Changes to a minibinder against a J domain-containing protein

The target was a J domain-containing protein from Nitrososphaerota: MYNENSLPNYYLILELTNDSSESEIKNQYRKLAKQYHPDRNKDSSEEKMAQINKAYEVLSDKKLKAEYDKFCKLL

The starting binder was: SKLSKSERLQRILEKFPIAFVRLRAARPDLSLFDALKEAARELDSMGFADDPDAQKLKEELEKAKSLEEAREIARRFVEKIKAAQQ

This is the structural model for those sequences.
Amino acid sequence: MYNENSLPNYYLILELTNDSSESEIKNQYRKLAKQYHPDRNKDSSEEKMAQINKAYEVLSDKKLKAEYDKFCKLL
Amino acid sequence: SKLSKSERLQRILEKFPIAFVRLRAARPDLSLFDALKEAARELDSMGFADDPDAQKLKEELEKAKSLEEAREIARRFVEKIKAAQQ
Repeated sequence: MYNENSLPNYYLILELTNDSSESEIKNQYRKLAKQYHPDRNKDSSEEKMAQINKAYEVLSDKKLKAEYDKFCKLL
Repeated sequence: SKLSKSERLQRILEKFPIAFVRLRAARPDLSLFDALKEAARELDSMGFADDPDAQKLKEELEKAKSLEEAREIARRFVEKIKAAQQ
């Protein structure tokens, strides 16, 4: 489904597949957010946490996710 | 010289898809073709108004006459960015 050489892959950032359910996306985000939370990690996790947050912002919203999936198929 | 071309191109690659996704979600009647053109225009307000690569993407998309032409322009831009990061 994905051309892994094209663009940032929000599913890959969350360690998910594009068939993942809404609940699976939420659960994985919570796991990764806890793992890379600033209170547990120093500045080295800041960029990773920002990537995780952006991926969740897009994938957790039904409209944004649908348009992201369309964009990926378009290219 | 200190501002890497690959770093500028990477930022465009991060912002262009987000602009497209947000425009389409907010305006579902907007065609995929028009959304690609509008997303490139949005780069001006995202800090790329003076970036020559972002301006070239915008100009090429403005000249495109079909979704397939716009798609090919976007794909070539992505490939240029990936090549610059190697």

Every structure and binding outcome below came from computation rather than experiment.

The first step made R22K and R24M in the binder's first helix, and the pair likely lost heavily on binding to the starting design. The arginines had formed salt bridges with target E57 and E67, respectively, and without them the binder could not be placed reliably. The start remained the working design.

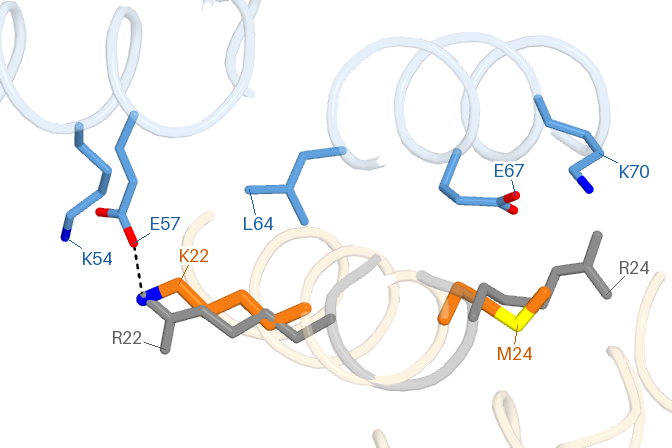
R22K and R24M near target K54, E57, E67 and K70, with old side chains gray, new ones orange and target residues blue. These views use one predicted model apiece and draw its polar contacts as dashes; the text counts only contacts that most of the models share.

Next came F20L in the same helix, and the predicted call was far worse. Binder F20 had rested against target F71, whereas the leucine variant had no dependable binding mode. Contact between the aromatic rings may have mattered more than hydrophobicity alone.

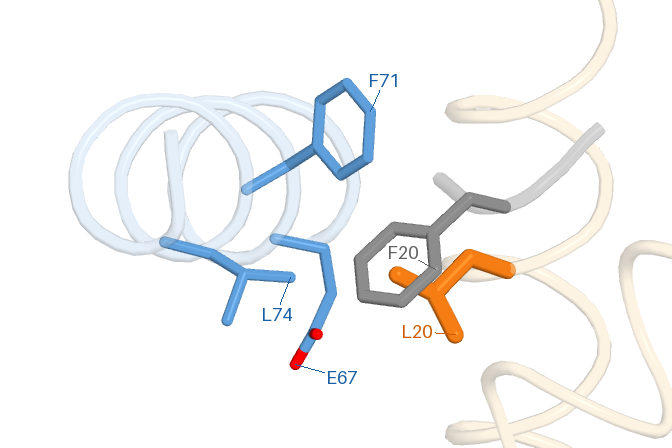
F20L near target E67, F71 and L74.

For R24A, modelled binding was far weaker than the working design's. Alanine could neither reach along target E67 nor pair with its charge as arginine had, and no convincing complex emerged. That pairing apparently outweighed any repulsion from nearby target K70.

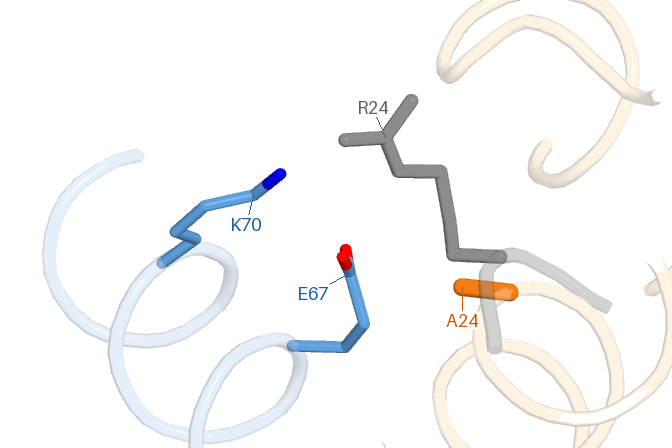
R24A near target E67 and K70.

Combining R22E with R71N, in the fourth helix, sharply decreased predicted affinity. The first change put an acid where R22 had paired with target E57. The second shortened a side chain that had touched target L74 and hydrogen-bonded to its backbone. The resulting placement was uncertain, and either change could have been responsible.

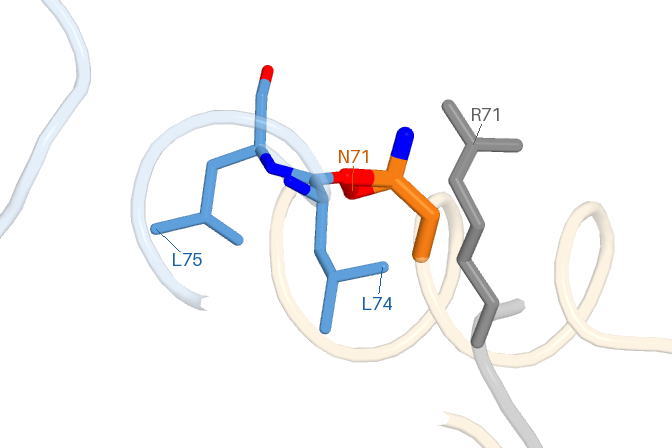
R71N near target L74 and L75.

Against the working design, P17W with A25H, both in the first helix, likely lost by a wide margin. Proline had touched only target F71, while tryptophan also reached L7, Y10, V58 and Y68. However, histidine only grazed target K63, where alanine had sat snugly, and binder V21 and L67 came away from target Y68 and L74, respectively. The added bulk may have disturbed the surrounding fit.

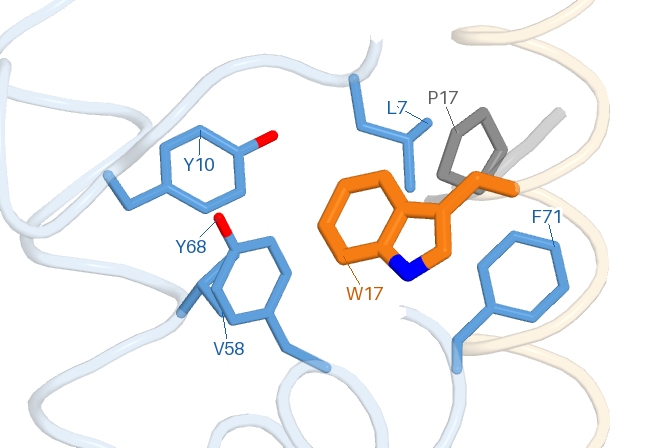
P17W among target L7, Y10, V58, Y68 and F71.

On A25G with K82N, the computed verdict was worse. Glycine gave up target K63 and only brushed E67, while in the fourth helix asparagine traded lysine's packing against target N5 and S6 for a hydrogen bond to S6. Glycine might also have loosened its helix, but this step did not separate the effects.

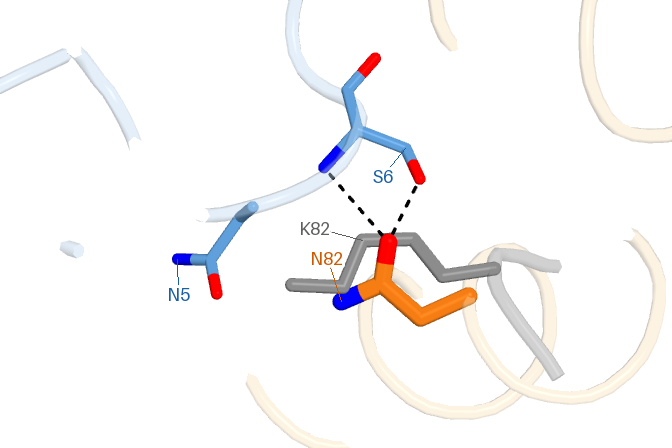
K82N near target N5 and S6.

The variant carrying L13T and V21K was expected to bind far more weakly. In the first helix, L13 had met target L7, and V21 had nestled among target L64, E67 and Y68. No clear arrangement survived, perhaps because lysine brought charge into a largely hydrophobic site, or because threonine offered less nonpolar surface.

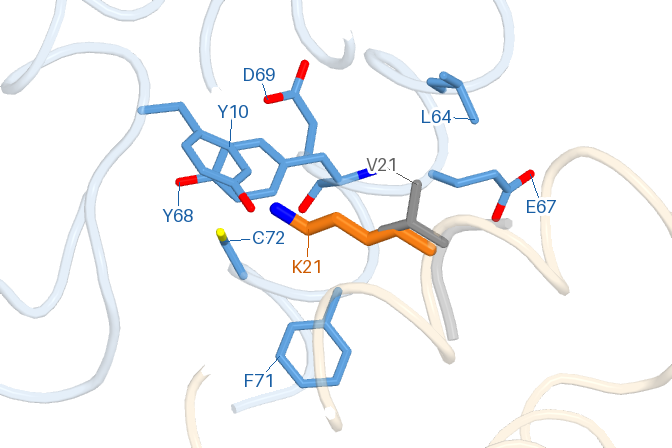
V21K overlaid on the earlier design's pose, near target L64, E67 and Y68.

R24Y greatly lowered the binder's predicted affinity and left its position unresolved. Tyrosine was large but, like alanine and methionine, uncharged, which suggested that the salt bridge to target E67 was arginine's main contribution.

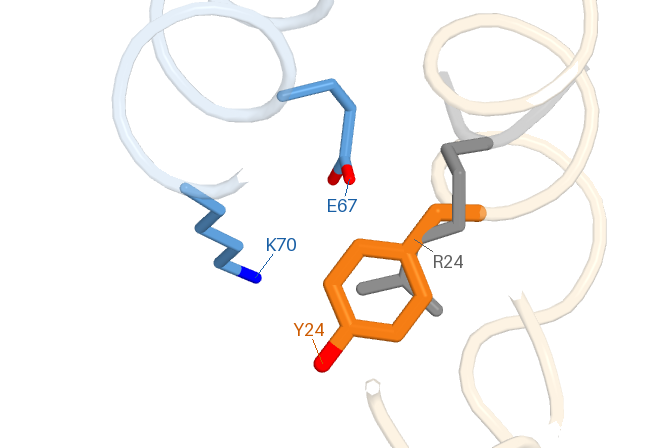
R24Y near target E67 and K70.

L36Q and L67A, in the second and fourth helices, likely lost badly on binding. Both leucines had leaned on target L74, and the variant gave no trustworthy complex. A polar residue and a small one plausibly provided too little hydrophobic cover there.

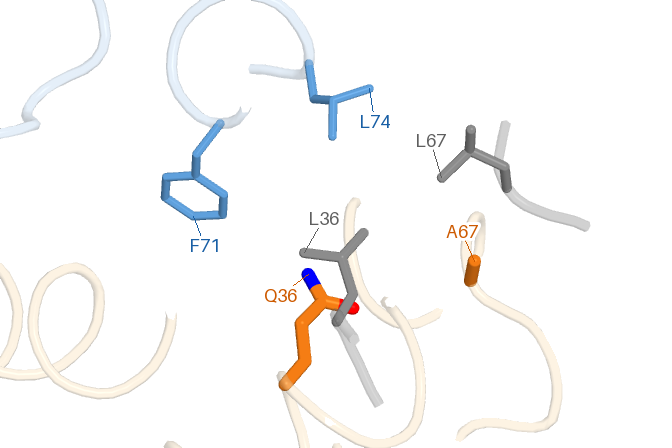
L36Q and L67A near target F71 and L74.

F20R with A25F drew a prediction of far worse. The original residues had contacted target F71 and K63, respectively, but their replacements could not be located with confidence. Charge beside the target's ring and crowding at binder position 25 were both possible causes.

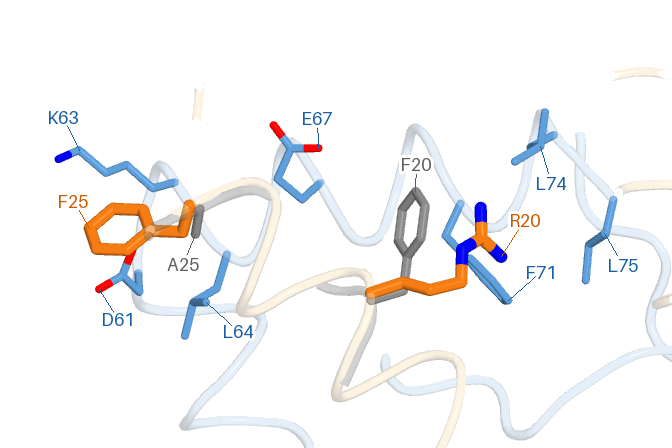
F20R and A25F overlaid on the earlier design's pose, near target K63, L64, F71 and L74.

With R22V and A25Y, computed binding was much weaker than the working design's, and no settled orientation appeared. Valine could not keep the salt bridge to target E57, and tyrosine may have been too large for alanine's place against target K63.

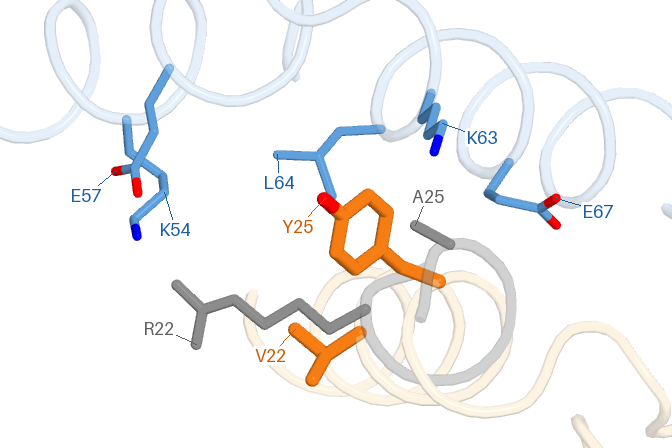
R22V and A25Y near target K54, E57, K63 and L64.

Pairing F20L with A74M steeply reduced expected affinity. Binder A74, in the fourth helix, had only skimmed target L75, and the variant's contacts could not be established. F20L alone had fared similarly, so methionine evidently offered no rescue.

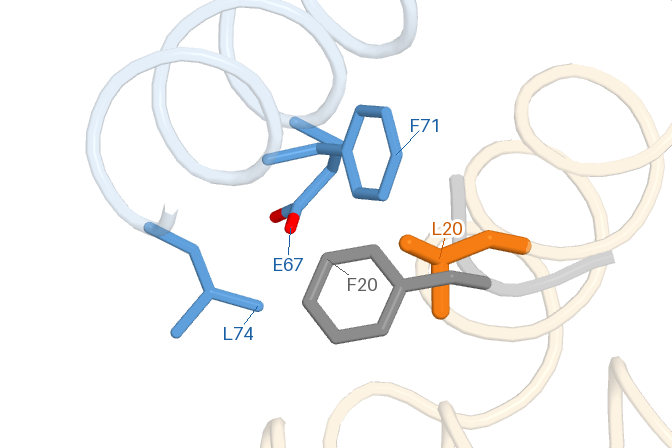
F20L beside target E67, F71 and L74.

L13M with I18E, both in the first helix, likely won on binding. Methionine kept leucine's contact with target L7 and also reached F71. Glutamate lay against target K54 as isoleucine had, but added a salt bridge. Elsewhere, binder R11 paired with target E47, and binder E14 met target P8. Longer reach and complementary charge could both have helped, and both changes entered the working design.

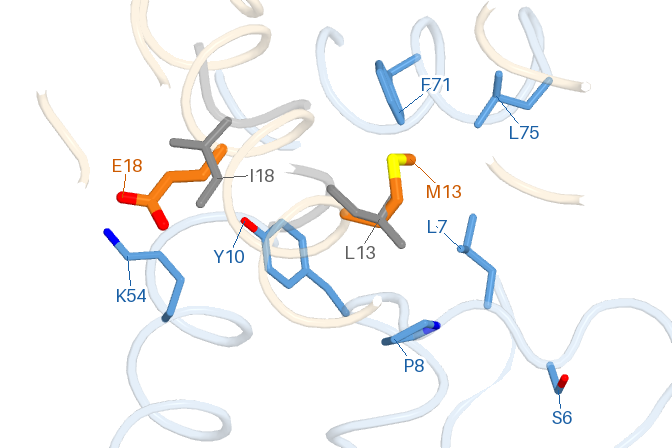
L13M and I18E near target L7, P8, K54 and F71.

For K82I, the predicted call was no real difference. By then binder K82 only grazed target E4 and N5, and isoleucine was similarly loose against target E4 and L7, so little seemed at stake. The working design kept lysine.

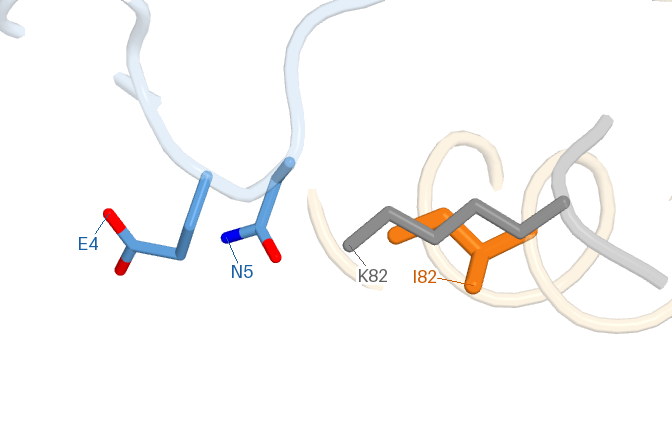
K82I near target E4 and N5.

The F20M variant's modelled binding was far weaker than the working design's. Phenylalanine had been touching target F71 and L74, whereas methionine kept only F71. Binder F16 and L36 also lost target F71, although binder Q10 gained a hydrogen bond to target Y2. The ring probably helped organize the neighbouring hydrophobic contacts.

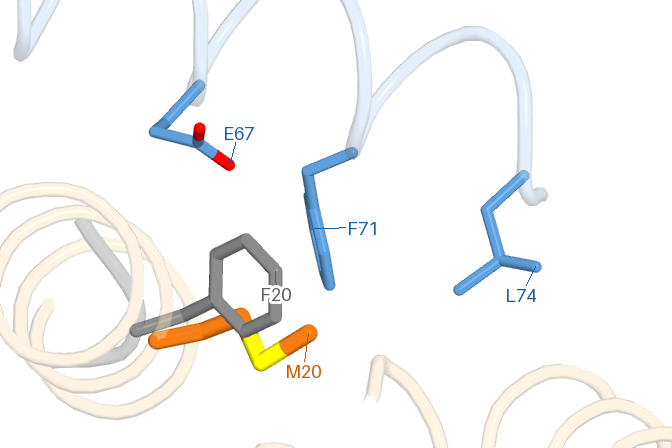
F20M near target E67, F71 and L74.

Together, F16L and P17W markedly decreased predicted affinity. At position 16 in the first helix, leucine made no lasting contact where phenylalanine had met target F71. Tryptophan kept proline's contact with target F71 and added L7, but the binder shifted: its F20 left target L74, and its L36 left target F71 and L74. Tryptophan was never tried alone, so its share remained unclear.

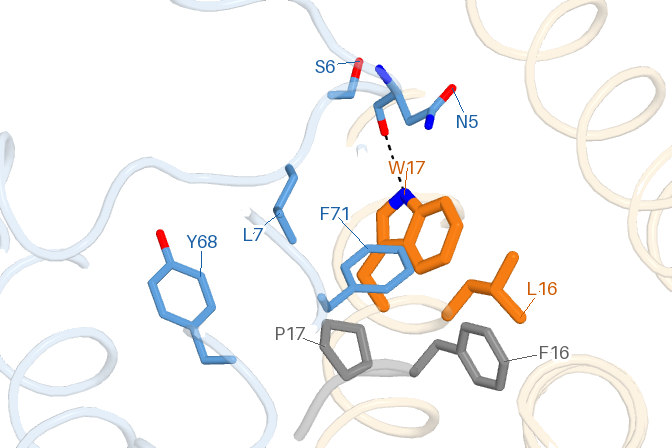
F16L and P17W near target L7, Y68 and F71.

P17M likely beat the working design on binding. Where proline had met only target F71, methionine also reached L7, P8, Y10 and Y68, and binder Q10 and E14 picked up target Y2. Some contacts lapsed, including binder R11's salt bridge to target E47 and binder L36's contact with target L74. A flexible side chain presumably filled this hydrophobic patch well, and removing proline may have steadied the helix. The change was kept.

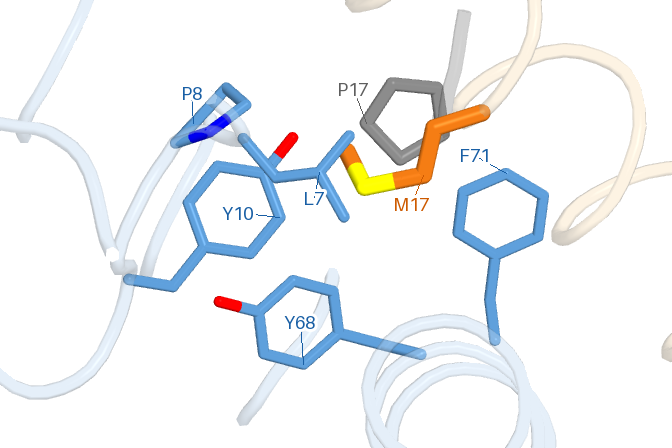
P17M among target L7, P8, Y10, Y68 and F71.

The best design overall carried L13M, I18E and P17M, had a confidently modelled interface, and was predicted to bind far better than the start: SKLSKSERLQRIMEKFMEAFVRLRAARPDLSLFDALKEAARELDSMGFADDPDAQKLKEELEKAKSLEEAREIARRFVEKIKAAQQ

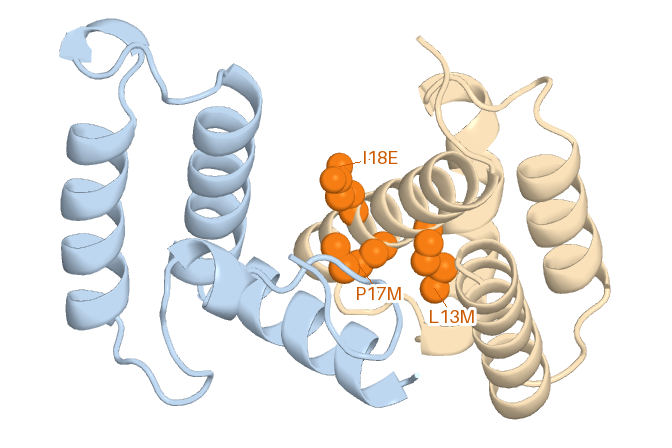
The final complex, with the target pale blue, the binder pale orange and side chains that differ from the start as orange spheres.

For this target, the predictions favored a hydrophobic face on the binder's first helix, gathered around target F71. That meant methionine at 17 reaching toward target Y10 and Y68, phenylalanine at 20, and, on evidence from paired changes only, M13, F16, V21 and a small alanine at 25. They also favored matched charges beside that face, with binder R24 opposite target E67 and probably binder E18 opposite target K54. Binder L36 and R71 lent support at target F71 and L74, while binder position 82 tolerated isoleucine.

The clearest things to avoid, by these predictions, were losing the binder's ring at 20 or its positive charge at 24. Paired changes also cautioned against tryptophan at 17, lysine at 21, replacing R22, glycine or bulky rings at 25, and stripping hydrophobic cover from target L74.